The target was protease synthase and sporulation negative regulatory protein PAI 1. Its site was a mostly helical surface with an adjoining loop, and the binder was a 79-residue minibinder.

Target sequence: MRIIQKASIRDAKRLADLAERTFRDTFEADNSRANMDAHCSKSYSQDIQAEEIADPGMITLLSKDADELVGYAQLRWGHAPTCVMAEAPGEIQRLYVSKAWQGAGIAHDLMQACIAEMIRRQIDVVWLGVWERNPRAIAFYRKCGFTEVGEHIFTLGADRQRDVVMARSCRP

Starting binder: MVKFNKEQKKILKEVEKLLKEALEEYRKNPKFQEEREEPKENFDYLIERFKETGDIEKGKHIKRLLKKLLKELREYNAQ

In silico complex, binder last:
Amino acid sequence: MRIIQKASIRDAKRLADLAERTFRDTFEADNSRANMDAHCSKSYSQDIQAEEIADPGMITLLSKDADELVGYAQLRWGHAPTCVMAEAPGEIQRLYVSKAWQGAGIAHDLMQACIAEMIRRQIDVVWLGVWERNPRAIAFYRKCGFTEVGEHIFTLGADRQRDVVMARSCRP
Amino acid sequence: MVKFNKEQKKILKEVEKLLKEALEEYRKNPKFQEEREEPKENFDYLIERFKETGDIEKGKHIKRLLKKLLKELREYNAQ
């Protein structure tokens, strides 16, 4: 049975491991090992995940099948790039599904849970950045009602990368 | 564990006071208890990591998170 629940500190180690693995599976073929190692050590340690789980300005949602952690999403609010026109913007900072579980509807279930949480928090527009060279993710977000509204640059190790900024209205 | 200097002891005292205050605010409102997990376990972990390492920047970060949490809880309880 698959469930979606909010993370607690007890999940920090498993979340750190999943987050690193899913990020590496997504970007490893197109980035140097040095850049991958730098980003992952900066972004996915157990201590960093514990801090993000504890942060009141963020929510971490976990997808579990039985006791196996198969995906996660991280949400935050209060800021957005200028291309996102919103009074109360919310960001899906991360949405990842374990490679072994892709195609099982988990990403859709996580997205529905993200939108539900944003509605509960009275967010008017949900936005995300998605790597420009990830057409499967872009197609998925379009299917979820997101449209491209701009772009921004992020750093992966020493290299600068480009994200497409996508947004959707957070109305039920 | 490392022995704390004067600055580290001050930060720890402030963090522990802020956590106590946040727990008091959290416990005033049953709606938090239905919608949010009590923050004690999460912050106890972070405080133990600060105690183990003596890392001033982690201690300051915990303080910032607790101030943010306390502000949110007080604003909610004032509605």
């Amino acid at each position: 049975m698959r469930i979606i629940q909010k993370a607690s500190i007890r999940d920090a180690k498993r979340l750190a491991d999943l987050a690193e693995r899913t990020f590496r599976d997504t970007f490893e073929a197109d980035n140097s090992r040095a850049n991958m190692d730098a980003h992952c050590s900066k972004s996915y340690s157990q201590d960093i995940q514990a801090e993000e789980i504890a942060d009141p300005g963020m929510i971490t949602l976990l997808s579990k099948d039985a006791d196996e952690l198969v995906g996660y999403a991280q949400l935050r609010w209060g800021h957005a790039p200028t291309c996102v026109m919103a009074e109360a913007p919310g960001e899906i900072q991360r949405l990842y599904v374990s490679k072994a579980w892709q195609g099982a509807g988990i990403a859709h279930d996580l997205m529905q849970a993200c939108i539900a949480e944003m509605i509960r928090r009275q967010i008017d527009v949900v936005w995300l950045g998605v790597w420009e060279r990830n057409p499967r993710a872009i197609a998925f977000y379009r299917k979820c009602g997101f449209t491209e509204v701009g772009e921004h640059i992020f750093t992966l190790g020493a290299d600068r990368q480009r994200d497409v900024v996508m947004a959707r209205s957070c109305r039920p | 564990m490392v022995k704390f200097n004067k600055e580290q002891k001050k930060i720890l005292k402030e963090v522990e006071k802020l956590l106590k205050e946040a727990l008091e605010e959290y416990r005033k409102n049953p709606k938090f208890q239905e919608e949010r997990e009590e923050p004690k376990e999460n912050f106890d972990y972070l405080i133990e990591r600060f105690k183990e390492t003596g890392d001033i920047e982690k201690g300051k970060h915990i303080k910032r998170l607790l101030k943010k949490l306390l502000k949110e809880l007080r604003e909610y309880n004032a509605q």

On the target, Ile9, Ala50, Ala54 and Pro56 offered nonpolar surface, alongside the acidic Asp47, Glu51 and Asp55 and the basic Arg10. The binder faced them mainly with helices 3 and 4. All structures and binding effects here came from computation rather than experiment. Every substitution was in the binder, and each design was built on and compared with the best one so far, the working design.

The first design made L46P in helix 3, where the leucine lay against the target's Ala50 and Glu51. It was predicted to bind much more weakly. No reliable bound arrangement emerged, so no new contacts could be assigned. Proline lacks the backbone NH that a helix needs, and it probably distorted helix 3 as well as removing the leucine's packing.

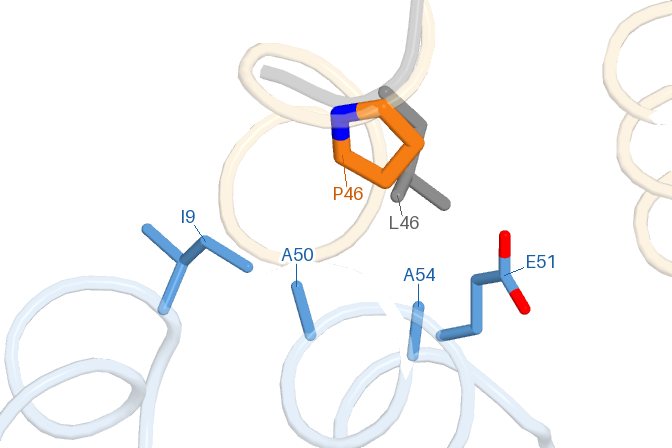
L46P laid onto the earlier pose, with the old side chain gray, the new one orange, and target residues Ile9, Ala50, Glu51 and Ala54 blue. Dashes in these pictures mark polar contacts in a single prediction; the description keeps to bonds found in a majority of the models.

Next came Q33R+N42A+L46N. Gln33 in helix 2 had no steady partner, Asn42 in helix 3 hydrogen-bonded to the backbone of target Ile9 and touched Ala54, and Leu46 covered target Ala50 and Glu51. The combination was computed to be highly unfavorable, and the binder could not be placed with confidence. Losing a hydrogen bond and putting an amide on a nonpolar patch could both have contributed.

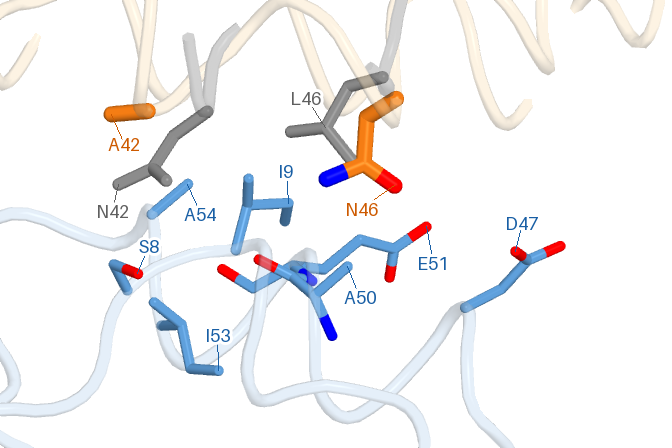
L46N and N42A overlaid on the earlier pose, near target Ile9, Ala50, Glu51 and Ala54.

N42Y changed only the asparagine that met target Ile9 and Ala54. This was predicted to weaken binding greatly, leaving no dependable pose. A tyrosine ring may have been too large for a position so close to the target's backbone.

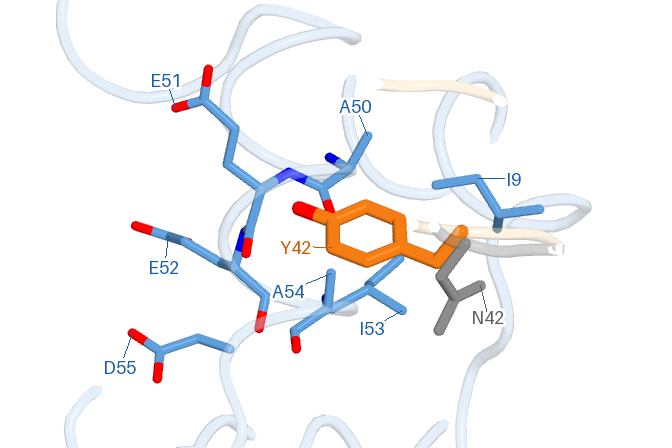
N42Y set onto the earlier pose, with target Ile9 and the stretch from Ala50 to Asp55.

In helix 4, K68E replaced a lysine that formed a salt bridge with target Asp55 and rested on Pro56. The substitution was predicted to be harmful. The resulting geometry was uncertain, but the likely cause was that an attraction to Asp55 had become a repulsion between two carboxylates.

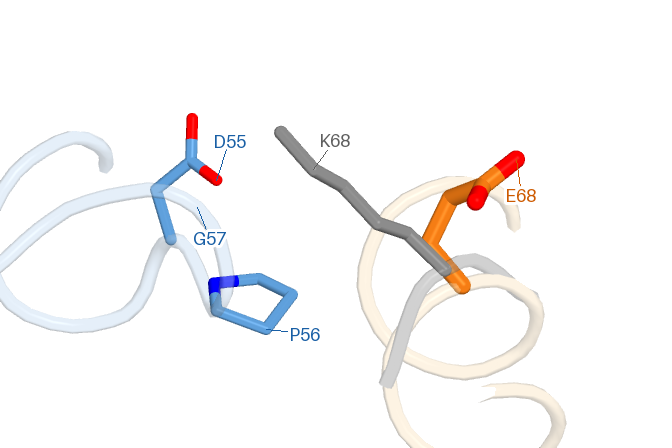
K68E beside target Asp55, Pro56 and Gly57.

Y45D+H61K altered both contact helices. Tyr45 in helix 3 covered target Ile9 and Ala50 and hydrogen-bonded to Gln46 and Asp47, while His61 in helix 4 leaned on target Glu51. The pair was predicted to be severely damaging, with no clear placement on the target. Aspartate would remove the ring's packing and bring negative charge near Asp47, although the lysine's share could not be separated.

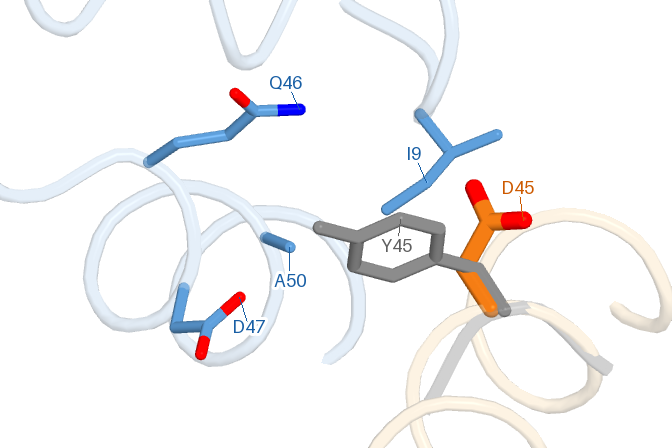
Y45D superimposed on the earlier pose, with target Ile9, Gln46, Asp47 and Ala50.

E41Y+Y45I changed the same tyrosine along with Glu41, one turn earlier, which touched target Ile9 and paired with Arg10. This design was predicted to bind far more weakly, and its pose was unresolved. Tyrosine at 41 could not supply the salt bridge, and isoleucine at 45 lacked the old side chain's reach and hydroxyl, so either may have mattered.

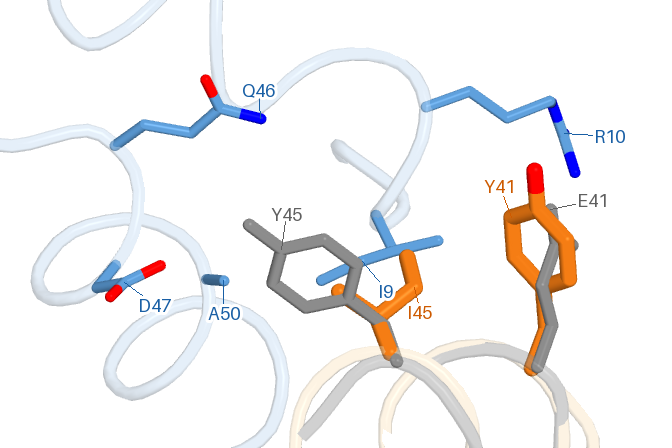
Y45I and E41Y placed on the earlier pose, among target Ile9, Arg10, Gln46, Asp47 and Ala50.

N42H+L46A+K58G involved Asn42 (against target Ile9 and Ala54), Leu46 (against target Ala50 and Glu51) and Lys58 of helix 4, which formed salt bridges with target Asp47 and Glu51. It was computed to be unfavorable. No trustworthy interface was obtained. Reduced packing, a lost charge and a flexible glycine in a helix were all plausible causes, though the contacts did not explain why the penalty was smaller than for N42Y alone.

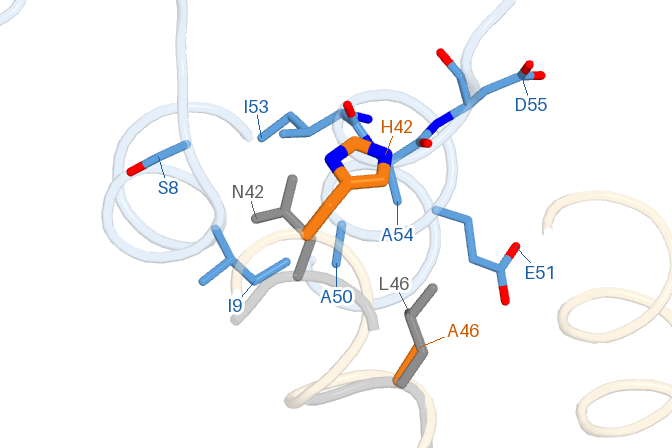
N42H and L46A mapped onto the earlier pose, near target Ile9, Ala50, Glu51 and Ala54.

Y76E, still on the starting sequence, replaced a tyrosine near the end of helix 4 that had no lasting target contact. It was predicted to be advantageous and became the working design. Glu76 did not engage the target either, although binder Arg49 now packed against its salt-bridge partner, target Asp47. Any benefit was presumably indirect.

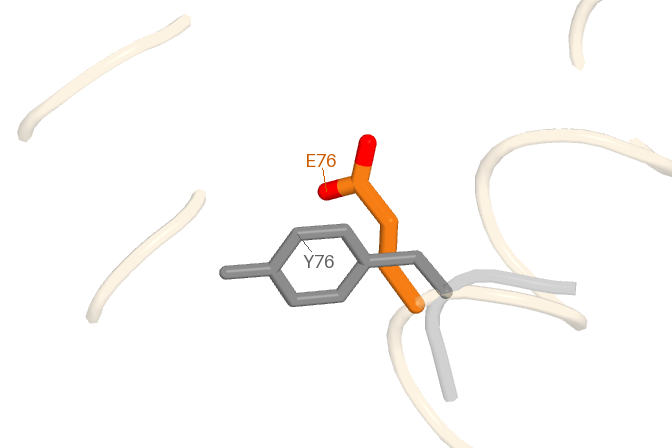
Y76E, with no target residue near enough to be drawn.

In Y45F+L65T+K68F, Tyr45 had been covering target Ile9 and Ala50 and hydrogen-bonding to Asp47. Leu65 in helix 4 had lain against target Asp55, and Lys68 had paired with that aspartate and touched Pro56. The set was predicted to be very harmful, and no convincing complex was modelled. It removed a hydroxyl, some nonpolar bulk and a positive charge together, so it did not show whether phenylalanine alone would serve at 45.

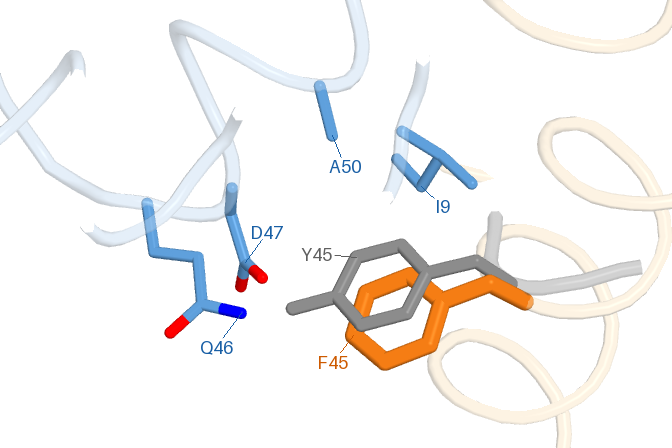
Y45F overlaid on the earlier pose, beside target Ile9, Gln46, Asp47 and Ala50.

K58N+L69F exchanged the lysine between target Asp47 and Glu51, plus a helix 4 leucine resting on target Pro56. Together they were predicted to weaken binding sharply. The binder's position was again uncertain. A short neutral amide probably could not stand in for lysine between two acids, and phenylalanine may have crowded the proline.

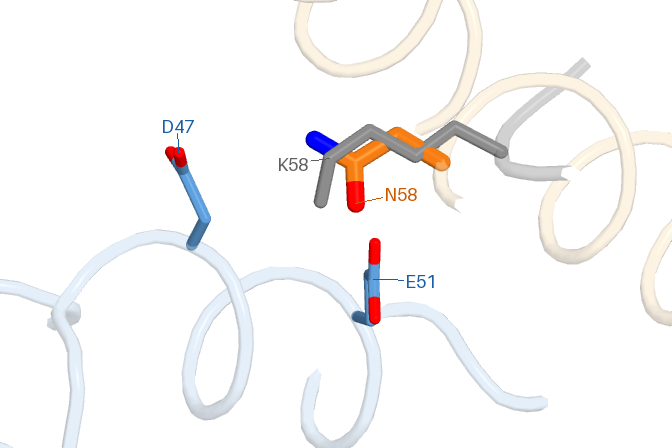
K58N with target Asp47 and Glu51.

N29S+L65M combined a loop position that had no regular target contact with the leucine on target Asp55. This design was predicted to bind more tightly, and both substitutions were carried forward. Ser29 remained unengaged, while Met65 reached target Pro56 as well as Asp55. The longer, flexible side chain may have added enough packing to offset the loss of binder Lys68's salt bridge to Asp55, but it was not tested alone.

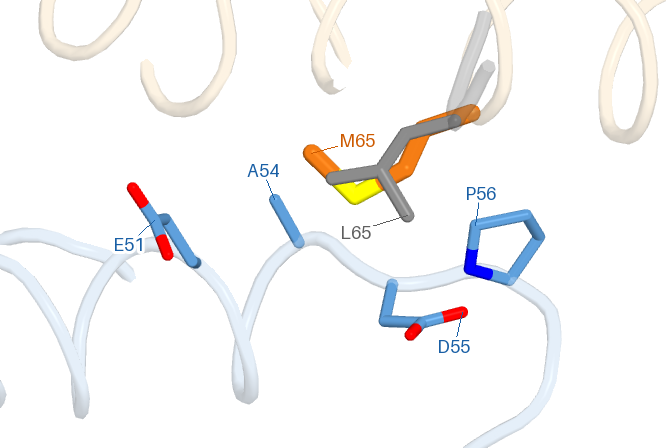
L65M near target Glu51, Ala54, Asp55 and Pro56.

K60E+M65L+E72F lay entirely in helix 4. Lys60 had no steady partner, Met65 touched target Asp55 and Pro56, and Glu72 only grazed Pro56. The trio was computed to be favorable and became the working design. Phe72 lay against target Pro56 and Gly57, and the restored Leu65 touched only Asp55. Hydrogen bonds formed from binder Tyr45 to target Gln46 and from binder His61 to target Glu51. Lys68 regained its salt bridge, while Lys58 lost the one to Glu51. An aromatic ring suits the exposed surface of a proline-glycine loop, which made Phe72 a plausible, though unisolated, contributor.

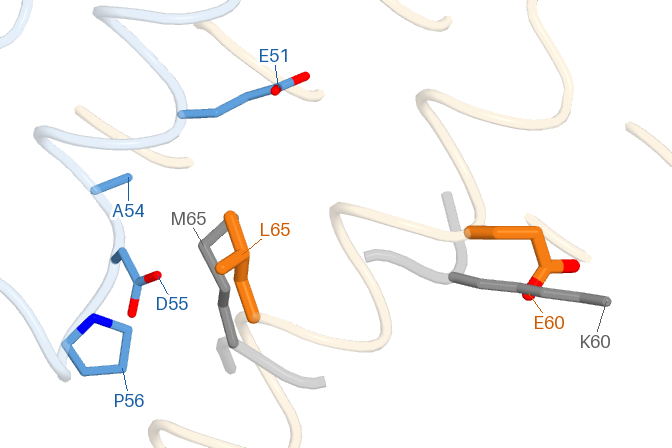
M65L and K60E, with target Glu51, Ala54, Asp55 and Pro56.

F4L+P39V+E76V changed residues in a loop, helix 3 and helix 4 respectively, none in steady contact with the target. The change was predicted to be damaging. The new side chains also stayed out of the interface, but Phe72 came off target Pro56 and Gly57 while Leu65 picked up Pro56. Substitutions outside the interface may have shifted how the end of helix 4 sat.

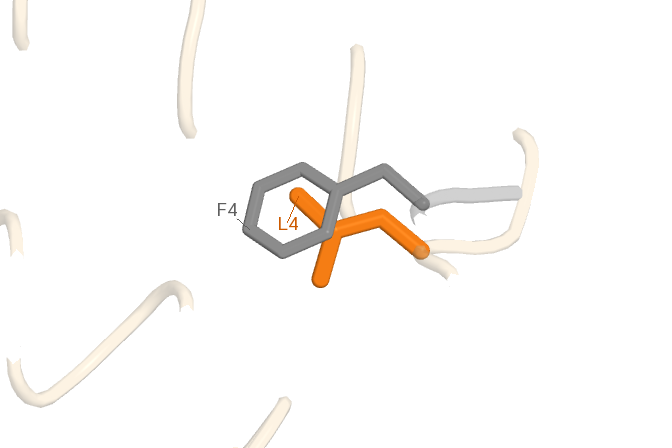
F4L, with no target residue close enough to appear.

K58R+K71R swapped two helix 4 lysines for arginines, the first paired with target Asp47 and the second without a consistent partner. This was predicted to strengthen binding, and both were kept. Arg58 lay along target Glu51 and formed a salt bridge with it instead, while Arg71 stayed free. Binder Glu41 lost its contact with target Ile9, and Asn42 lost its hydrogen bond there. Arginine's longer reach and broad charged group may have suited Glu51, though an effect from position 71 could not be excluded.

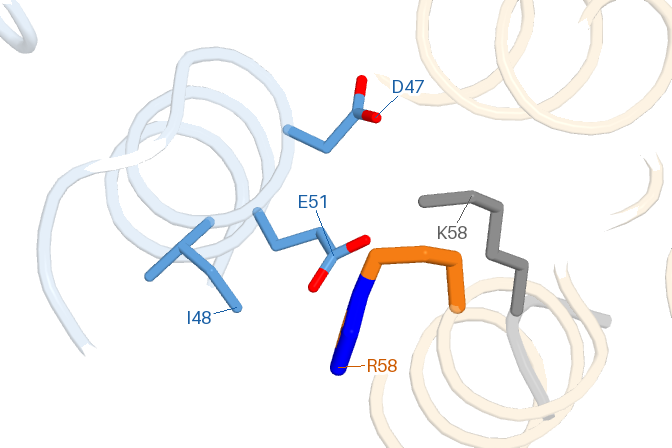
K58R beside target Asp47, Ile48 and Glu51.

R36I+R58M+L65I replaced a loop arginine near the like-charged target Arg121, the arginine paired with target Glu51, and the leucine now touching target Glu51 and Asp55. It was computed to be strongly unfavorable. Ile36 had no steady contact, Met58 touched target Asp47 with no charge to offer, and Ile65 kept the leucine's partners. Binder Glu38 gained a salt bridge to target Lys6 and Glu41 returned to Ile9, but Phe72 left Pro56 and Gly57. The losses at 58 and 72 probably outweighed any relief from repulsion.

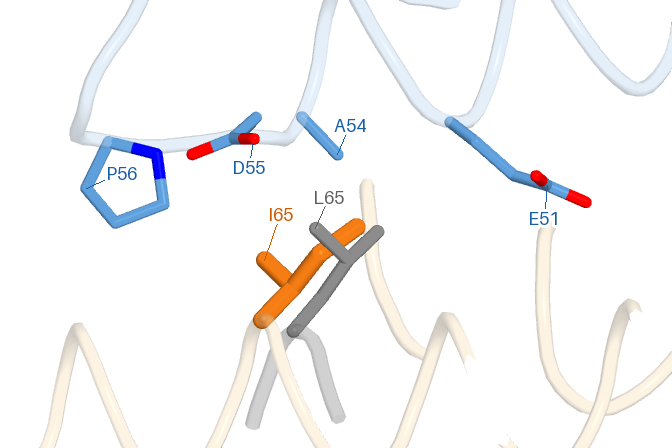
L65I near target Glu51, Ala54, Asp55 and Pro56.

The best design overall carried N29S+K58R+K60E+K71R+E72F+Y76E, with position 65 back at leucine. It was predicted to bind much more tightly than the starting binder, through a confidently modelled interface.

Final binder: MVKFNKEQKKILKEVEKLLKEALEEYRKSPKFQEEREEPKENFDYLIERFKETGDIERGEHIKRLLKKLLRFLREENAQ

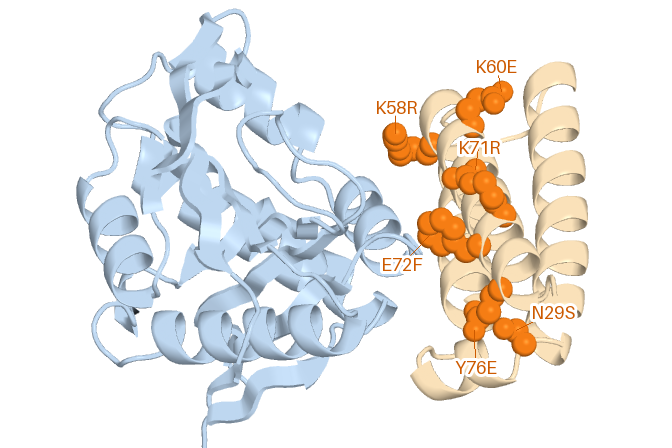
The whole final complex, with the target pale blue, the binder pale orange, and side chains that differ from the start as orange spheres.

Overall, the predictions favored a binder that covered the target's small nonpolar patches and met its acids with positive charge. On helix 3, that meant a compact Asn42 against target Ile9 and Ala54, Tyr45 over Ile9 and Ala50 with a hydrogen bond to Gln46, and a nonpolar Leu46 on Ala50 and Glu51. Binder Glu41 and Arg49 flanked these with salt bridges to target Arg10 and Asp47. On helix 4, they favored arginine or lysine at 58 and histidine at 61 near target Glu51, lysine at 68 for Asp55, and a nonpolar face toward the Asp55 to Gly57 loop: leucine or methionine at 65, leucine at 69 and phenylalanine at 72.

Single substitutions argued against proline at 46, tyrosine at 42 and glutamate at 68. With less certainty, because other changes came with them, the predictions also discouraged replacing Tyr45, shrinking Leu46 or making it polar, neutralizing position 58, and making changes elsewhere that drew Phe72 off the target loop.